The target is a serine hydrolase domain-containing protein from Umbelopsis.

Target sequence: MAPPQSSKLRILCLHGWMQNTEVMTRNMGAIINRFKDSIEFVIPNGTFELPTSMRPGRPTNTPLAAWMIPKRSDGGDLVELEGFSETMEFLVQFLSDQGPFDGILGFSQGAGLSVILMSILSHDDWRERYHVPDHVQPFRLGVILSGFMLYTPSYAEFYQQGKITTPTLHVYSRQDDIISIDRSLQLIDTMFTDAVHASHDLGHRVVATPQLIKDYERFFNRFVYIQPTSTL

Starting nanobody, numbered sequentially along its chain: QVQLVESGGGLVQAGGTLKLSCAASGSVTSIFVLAWYRQAPGKQRELVASIDIYDGTDYADSVKGRFTISKDNAENTLYLRMNSLKPEDTAVYYCKAYTFISGKIHEYWGQGTQVTVSS

Structure prediction before any mutation:
Amino acid sequence: MAPPQSSKLRILCLHGWMQNTEVMTRNMGAIINRFKDSIEFVIPNGTFELPTSMRPGRPTNTPLAAWMIPKRSDGGDLVELEGFSETMEFLVQFLSDQGPFDGILGFSQGAGLSVILMSILSHDDWRERYHVPDHVQPFRLGVILSGFMLYTPSYAEFYQQGKITTPTLHVYSRQDDIISIDRSLQLIDTMFTDAVHASHDLGHRVVATPQLIKDYERFFNRFVYIQPTSTL
Amino acid sequence: QVQLVESGGGLVQAGGTLKLSCAASGSVTSIFVLAWYRQAPGKQRELVASIDIYDGTDYADSVKGRFTISKDNAENTLYLRMNSLKPEDTAVYYCKAYTFISGKIHEYWGQGTQVTVSS
Repeated sequence: MAPPQSSKLRILCLHGWMQNTEVMTRNMGAIINRFKDSIEFVIPNGTFELPTSMRPGRPTNTPLAAWMIPKRSDGGDLVELEGFSETMEFLVQFLSDQGPFDGILGFSQGAGLSVILMSILSHDDWRERYHVPDHVQPFRLGVILSGFMLYTPSYAEFYQQGKITTPTLHVYSRQDDIISIDRSLQLIDTMFTDAVHASHDLGHRVVATPQLIKDYERFFNRFVYIQPTSTL
Repeated sequence: QVQLVESGGGLVQAGGTLKLSCAASGSVTSIFVLAWYRQAPGKQRELVASIDIYDGTDYADSVKGRFTISKDNAENTLYLRMNSLKPEDTAVYYCKAYTFISGKIHEYWGQGTQVTVSS
């Protein structure tokens, strides 16, 4: 027997490279506060805890984390992300134990991972490969913040099996000098059939300008009042 | 395995400039963060500056605006340019690398290079 539900959407949130639950929660503060009556944002810490001694000038008692660890190609310029198997094992277990989740939200490295996870949950072959339990359902929505495609050979297959039909909101910035707007637009054009766009001028970060809050409201309201999540 | 060899330390007058180098060899493609630490007489070793694989940098408050960390991926060399040096910057400076191999983070240290700033 399932426990009573609050009718809130539950959204799994994946932070960026060298961030953590506390950083992501703080950066999403305005978003969390605006939707506190209708959405529960669940923000796990990344798979790999980084040594606190990596961050000068900041308190060392707040550990940073990562979903995947970058590795430089031989000869210098390409960056490959390692630790995917460990992170998928963690996330599959998290989805099983802490679910159900209606949606996923990711920022930067977390955005790239979110797109791959959406693809995996929607394909039977990949669900089998990653041991996804049958009760774990594909997401109903996605929010992709500063998204991009992971172009290294290790990840190419995830972009080659057709487009994601799950509705998504994509947020990016023309001033993003880490993930260029062209990379975010290429992801959208390649992988999504039902994508809503929003932008800001504040660079590579999670932000909630007044206009972005309206964009979030318009997108989330598509799901809040039509979700049959309460059965008791 | 990563090996790190520092060079460029020495004696310099206050207000002067010095550039430290750290040559990395071995499993260098597995490095995701490089850093400079220092240890002054009677003090604990402290992080001075770091640079990650995406060229993101961080600095201790005591050196911001005076020190610049950089790297040359082709030569696998880390640098620290130190401007406006103060007697308080006197320390042994150590290079450090963080690697990720087989699901584990590893740390490697250089031997250190002495920097002495006279008044």

All structures and outcomes here are computed predictions, not laboratory measurements.

## Design 1: Phe32 to Ser and Asp58 to Leu

In the starting nanobody, Phe32 of CDR1 nestles among the target's Trp17, Met54, Ile69 and Pro70, and Asp58 of CDR2 rests against target Pro56. Changing them to Ser and Leu is predicted to be very harmful. No reliable binding position emerges. Losing a large ring from a hydrophobic cluster is a plausible cause, but either substitution could be responsible.

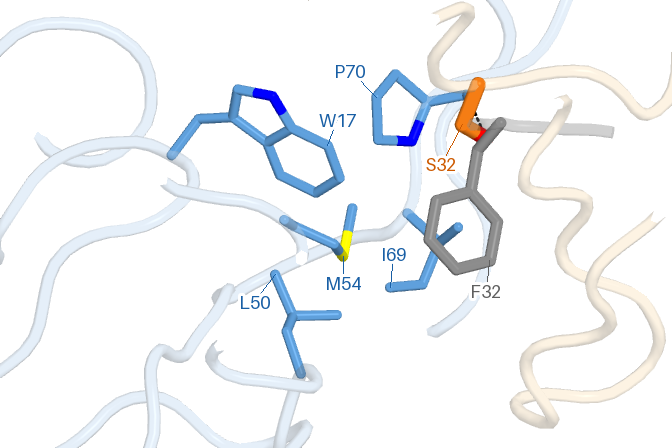
Binder Phe32 to Ser beside target Trp17, Met54, Ile69 and Pro70, with the old side chain gray, the new one orange and the target's residues blue. Dashes in these pictures mark polar contacts in a single prediction; the text follows the consensus of the predictions, so the two can differ.

## Design 2: Phe32 to Met

The same Phe32 alone becomes Met, which is hydrophobic but flexible. Predicted binding is weaker. Met keeps target Trp17, Met54 and Ile69 but misses Pro70, and binder Thr29 loses its backbone hydrogen bond to target Arg72. Despite new contacts from CDR2, the slimmer side chain probably fills this site less well than a ring.

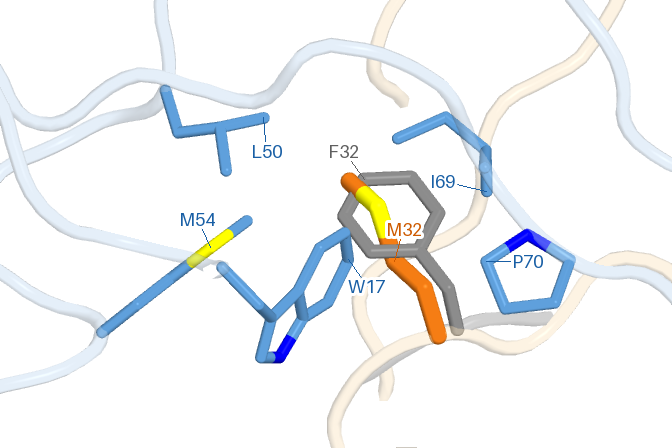
Binder Phe32 to Met, with target Trp17, Leu50, Met54, Ile69 and Pro70.

## Design 3: Tyr59 to Gln

Tyr59 in CDR2 only grazes the target's Pro56 and Gly57. Replacing it with Gln is predicted to be harmless, though no improvement. Gln still brushes Pro56, suggesting that the ring contributes little. The starting nanobody remains the current lead.

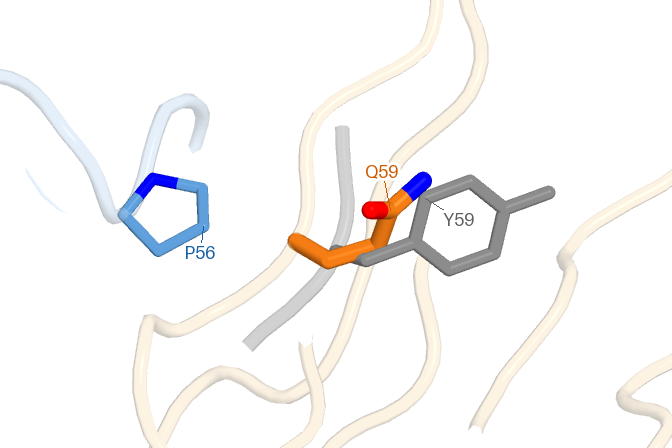
Binder Tyr59 to Gln, near target Pro56.

## Design 4: Asp52 to Val and Tyr59 to Phe

CDR2's Asp52, which hydrogen-bonds to target Trp17, becomes Val, while the peripheral Tyr59 becomes Phe. Predicted binding is much weaker, and the nanobody cannot be placed with any certainty. Since position 59 tolerated Gln, suspicion falls on Val52, whose side chain cannot accept a hydrogen bond.

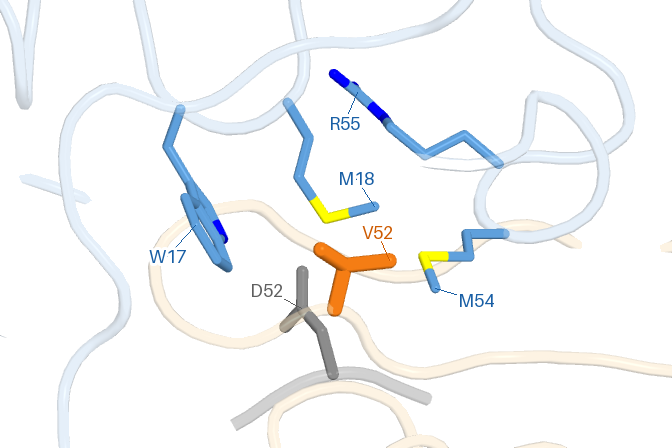
Binder Asp52 to Val, with target Trp17, Met18, Met54 and Arg55.

## Design 5: Val28 to Leu and Phe100 to Leu

Val28 in CDR1 has only glancing contact with target Arg72, whereas Phe100 in CDR3 lies against target Phe48, Ile69, Glu82 and Gly83. Turning both into Leu is predicted to be strongly harmful, leaving no dependable model of the complex. Phe100 has more contact to lose, but this pair does not separate the effects.

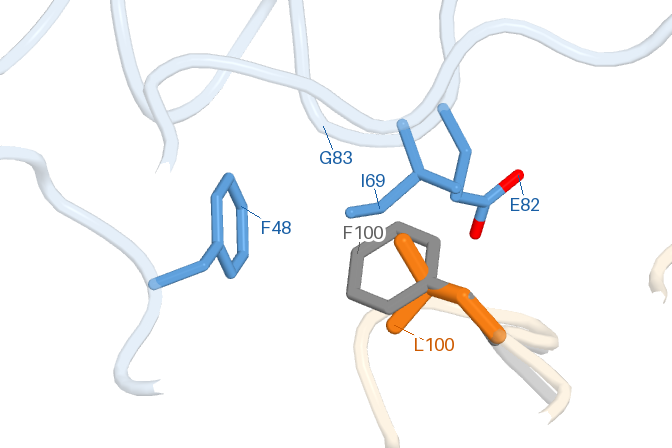
Binder Phe100 to Leu, with target Phe48, Ile69, Glu82 and Gly83.

## Design 6: Gly56 to Ser

Gly56 in CDR2, which has no consistent contact with the target, becomes Ser. The substitution is predicted to be helpful. Ser56 forms a hydrogen bond with target Arg55, so the gain likely comes from giving that arginine a small polar partner. This design becomes the current lead.

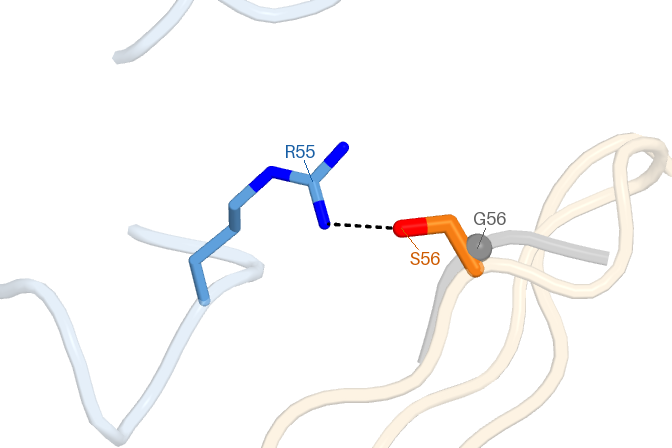
Binder Gly56 to Ser, beside target Arg55.

## Design 7: Gly103 to Lys

CDR3's Gly103, at the fringe of the target's Phe48 and Glu86, is replaced by Lys. Predicted binding is stronger. The long side chain lies along Glu86, in a target helix, and forms a salt bridge with it, a charge pairing that probably explains the gain. Lys103 joins Ser56 in the current lead.

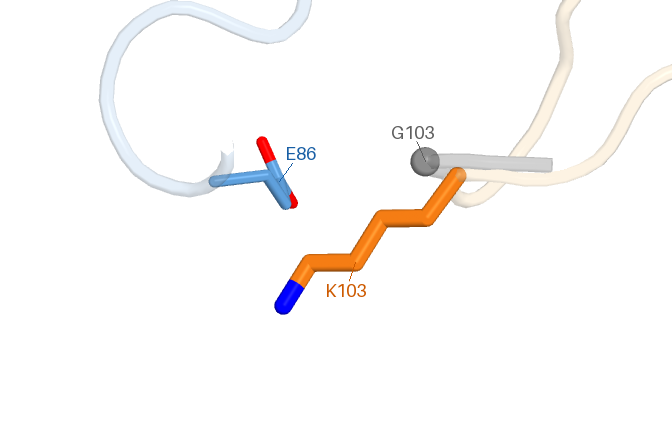
Binder Gly103 to Lys, beside target Glu86.

## Design 8: Phe100 to Leu

Phe100, which in the current lead touches target Phe48, Ile69 and Glu82, now becomes Leu on its own. This is predicted to be harmful. Leu holds only Ile69, and binder Phe32 loses touch with target Pro70. Hydrophobicity alone seems insufficient: the ring's reach and its contact with Phe48 probably matter.

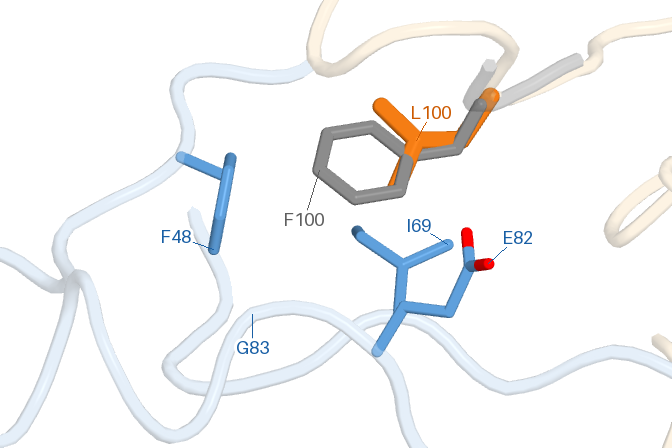
Binder Phe100 to Leu, with target Phe48, Ile69, Glu82 and Gly83.

## Design 9: Ile101 to Lys and His106 to Leu

Neither Ile101 nor His106 in CDR3 engages the target consistently. With Lys and Leu in their places, predicted binding is essentially unchanged. The new residues also stay clear of the target, which likely explains why the pair is tolerated. Neither is carried forward.

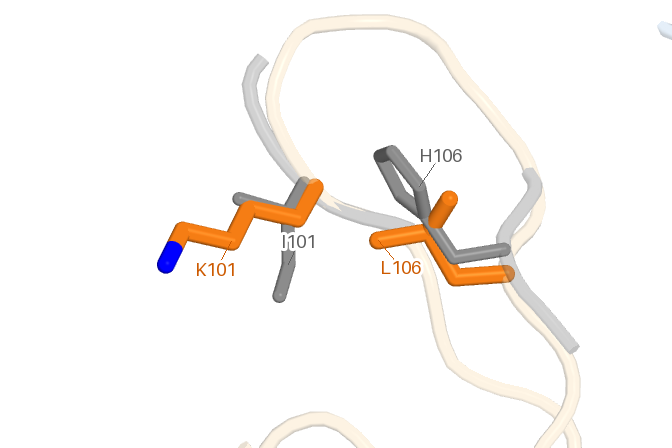
Binder Ile101 to Lys and His106 to Leu, with no target residue near enough to draw.

## Design 10: Phe32 to Ile

In the current lead, Phe32 contacts target Trp17, Leu50, Met54, Ile69 and Pro70. Substituting Ile makes predicted binding weaker. Ile reaches only Trp17 and Met54, and elsewhere binder Asp58 loses a salt bridge to target Arg58. A short, branched side chain apparently cannot span the cluster.

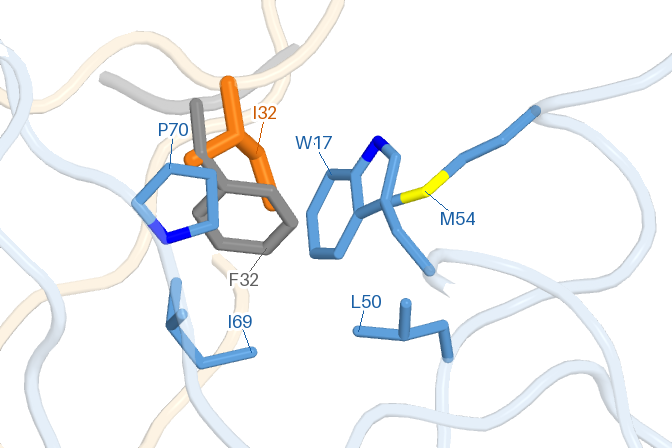
Binder Phe32 to Ile, with target Trp17, Leu50, Met54, Ile69 and Pro70.

## Design 11: Phe32 to Met

Met again replaces Phe32 in that cluster, now with Ser56 and Lys103 present. The change is predicted to be harmful here too. Met misses target Leu50 and Pro70, and the binder's framework residues Tyr37 and Leu47 let go of target Ser53. Together, the variants at position 32 suggest a need for a broad, flat side chain.

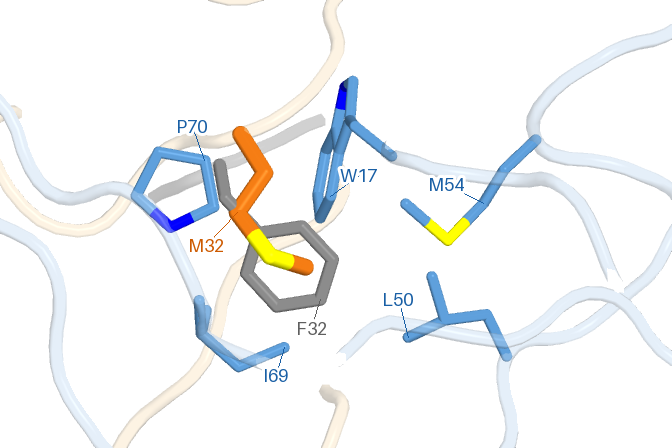
Binder Phe32 to Met, with target Trp17, Leu50, Met54, Ile69 and Pro70.

## Design 12: Val28 to Thr and Ile105 to Phe

Val28, which skims target Arg72, becomes Thr, and CDR3's Ile105, in faint contact with target Glu49 and Leu50, becomes Phe. Together they are predicted to be helpful. Phe105 settles against target Phe48, Leu50, Pro51 and Ile69, while Thr28 makes no lasting contact. The gain comes even though Tyr37 and Leu47 lose their contacts with target Ser53. Fuller hydrophobic packing is the likely reason, but neither substitution is tested alone. Both enter the current lead.

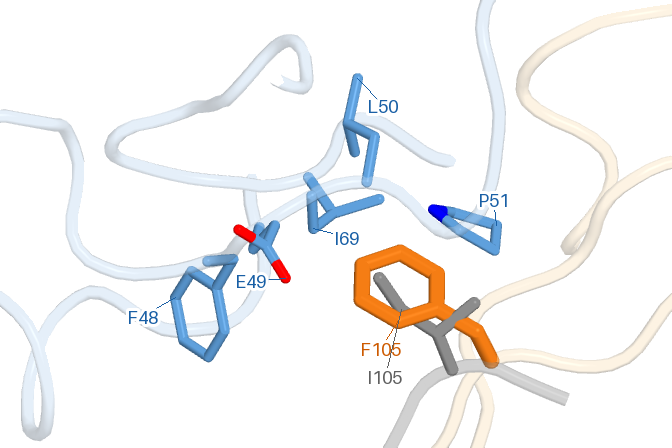
Binder Ile105 to Phe, with target Phe48, Glu49, Leu50, Pro51 and Ile69.

## Design 13: Phe100 to Leu

Phe100 becomes Leu in the new lead, where it still touches target Phe48, Ile69 and Glu82 and shares Phe48 and Ile69 with Phe105. Predicted binding is far weaker. Leu again retains only Ile69, and binder Ser50 loses its hydrogen bond to the backbone of target Met54. Phe105 appears unable to stand in for Phe100, although the contacts do not clearly explain why the penalty exceeds that in design 8.

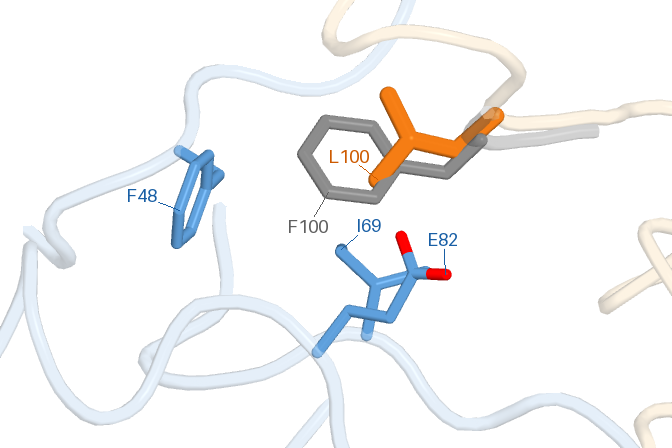
Binder Phe100 to Leu, with target Phe48, Ile69 and Glu82.

## Design 14: Asp52 to Ile

Asp52 in the current lead both hydrogen-bonds to target Trp17 and forms a salt bridge with target Arg55. Changing it to Ile is predicted to be severely harmful. Both interactions vanish, Ile scarcely reaches Trp17, and the nanobody shifts on the target. The carboxylate probably helps hold CDR2 in place, which would also fit design 4.

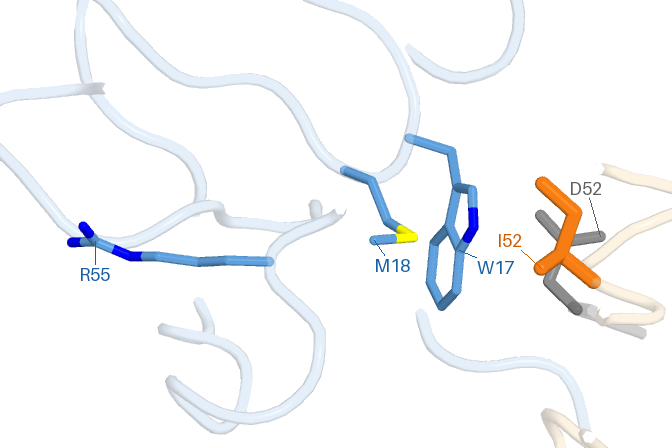
Binder Asp52 to Ile, with target Trp17, Met18 and Arg55.

## Design 15: Asp52 to Trp and Lys103 to Arg

Asp52, the partner of target Trp17 and Arg55, becomes Trp, and Lys103, paired with target Glu86, becomes Arg. Predicted binding is much weaker. Arg103 preserves the salt bridge, but Trp52 trades the polar interactions for packing against target Trp17, Met18 and Pro56. The nanobody moves, and its Phe32 and Val33 lose target Met54. Losing the carboxylate is the likelier cause, though Arg103 is not assessed separately.

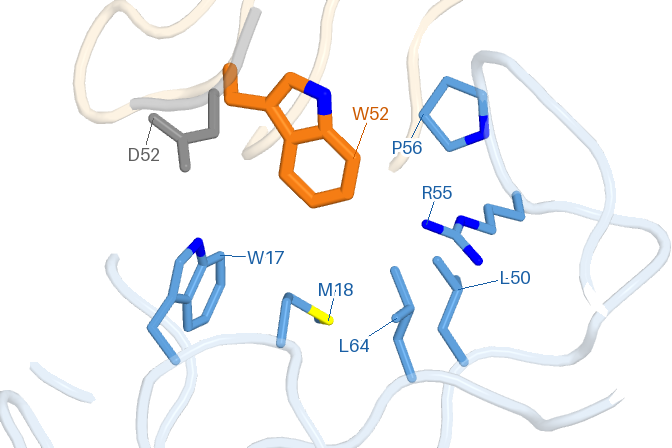
Binder Asp52 to Trp, with target Trp17, Met18, Leu50, Arg55, Pro56 and Leu64.

## What this target wants

The best overall is design 12, which carries Val28 to Thr, Gly56 to Ser, Gly103 to Lys and Ile105 to Phe. Its interface is modelled with confidence, and its predicted binding is far stronger than the starting nanobody's.

Final sequence: QVQLVESGGGLVQAGGTLKLSCAASGSTTSIFVLAWYRQAPGKQRELVASIDIYDSTDYADSVKGRFTISKDNAENTLYLRMNSLKPEDTAVYYCKAYTFISKKFHEYWGQGTQVTVSS

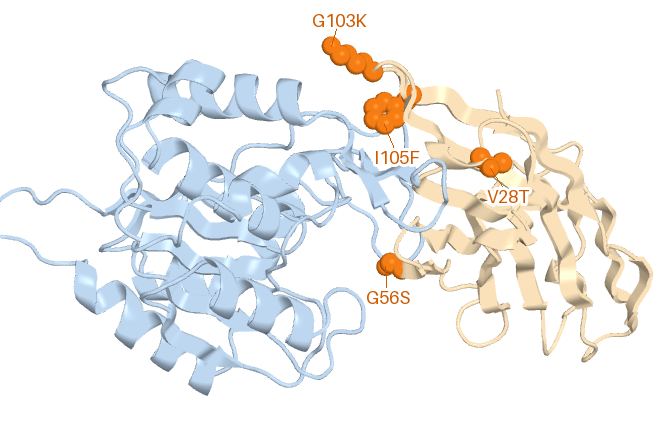
The whole final complex, with the target pale blue, the binder pale orange and the side chains that differ from the start as orange spheres.

The predictions favor aromatic rings over the target's hydrophobic surface: binder Phe32 against Trp17, Met54, Ile69 and Pro70, Phe100 against Phe48 and Ile69, and probably Phe105 against Phe48, Leu50, Pro51 and Ile69. Around these they favor matched polar partners: Asp52 for target Trp17 and Arg55, Ser56 for Arg55, and Lys103 for Glu86. Both glycine replacements add a polar interaction where the binder had little or no contact.

Binder Ile53 and Tyr54 near target Pro70, Leu47 and Tyr98 on Met54, Asp58 with Arg58, and the hydrogen bonds from Thr29 and Ser50 to the target backbone also support the modelled interface, though none is tested alone. Positions 59, 101 and 106 tolerate the changes in designs 3 and 9 without gain. The predictions argue against swapping Phe32 or Phe100 for smaller or non-aromatic residues, and against any of the hydrophobic replacements tried for Asp52.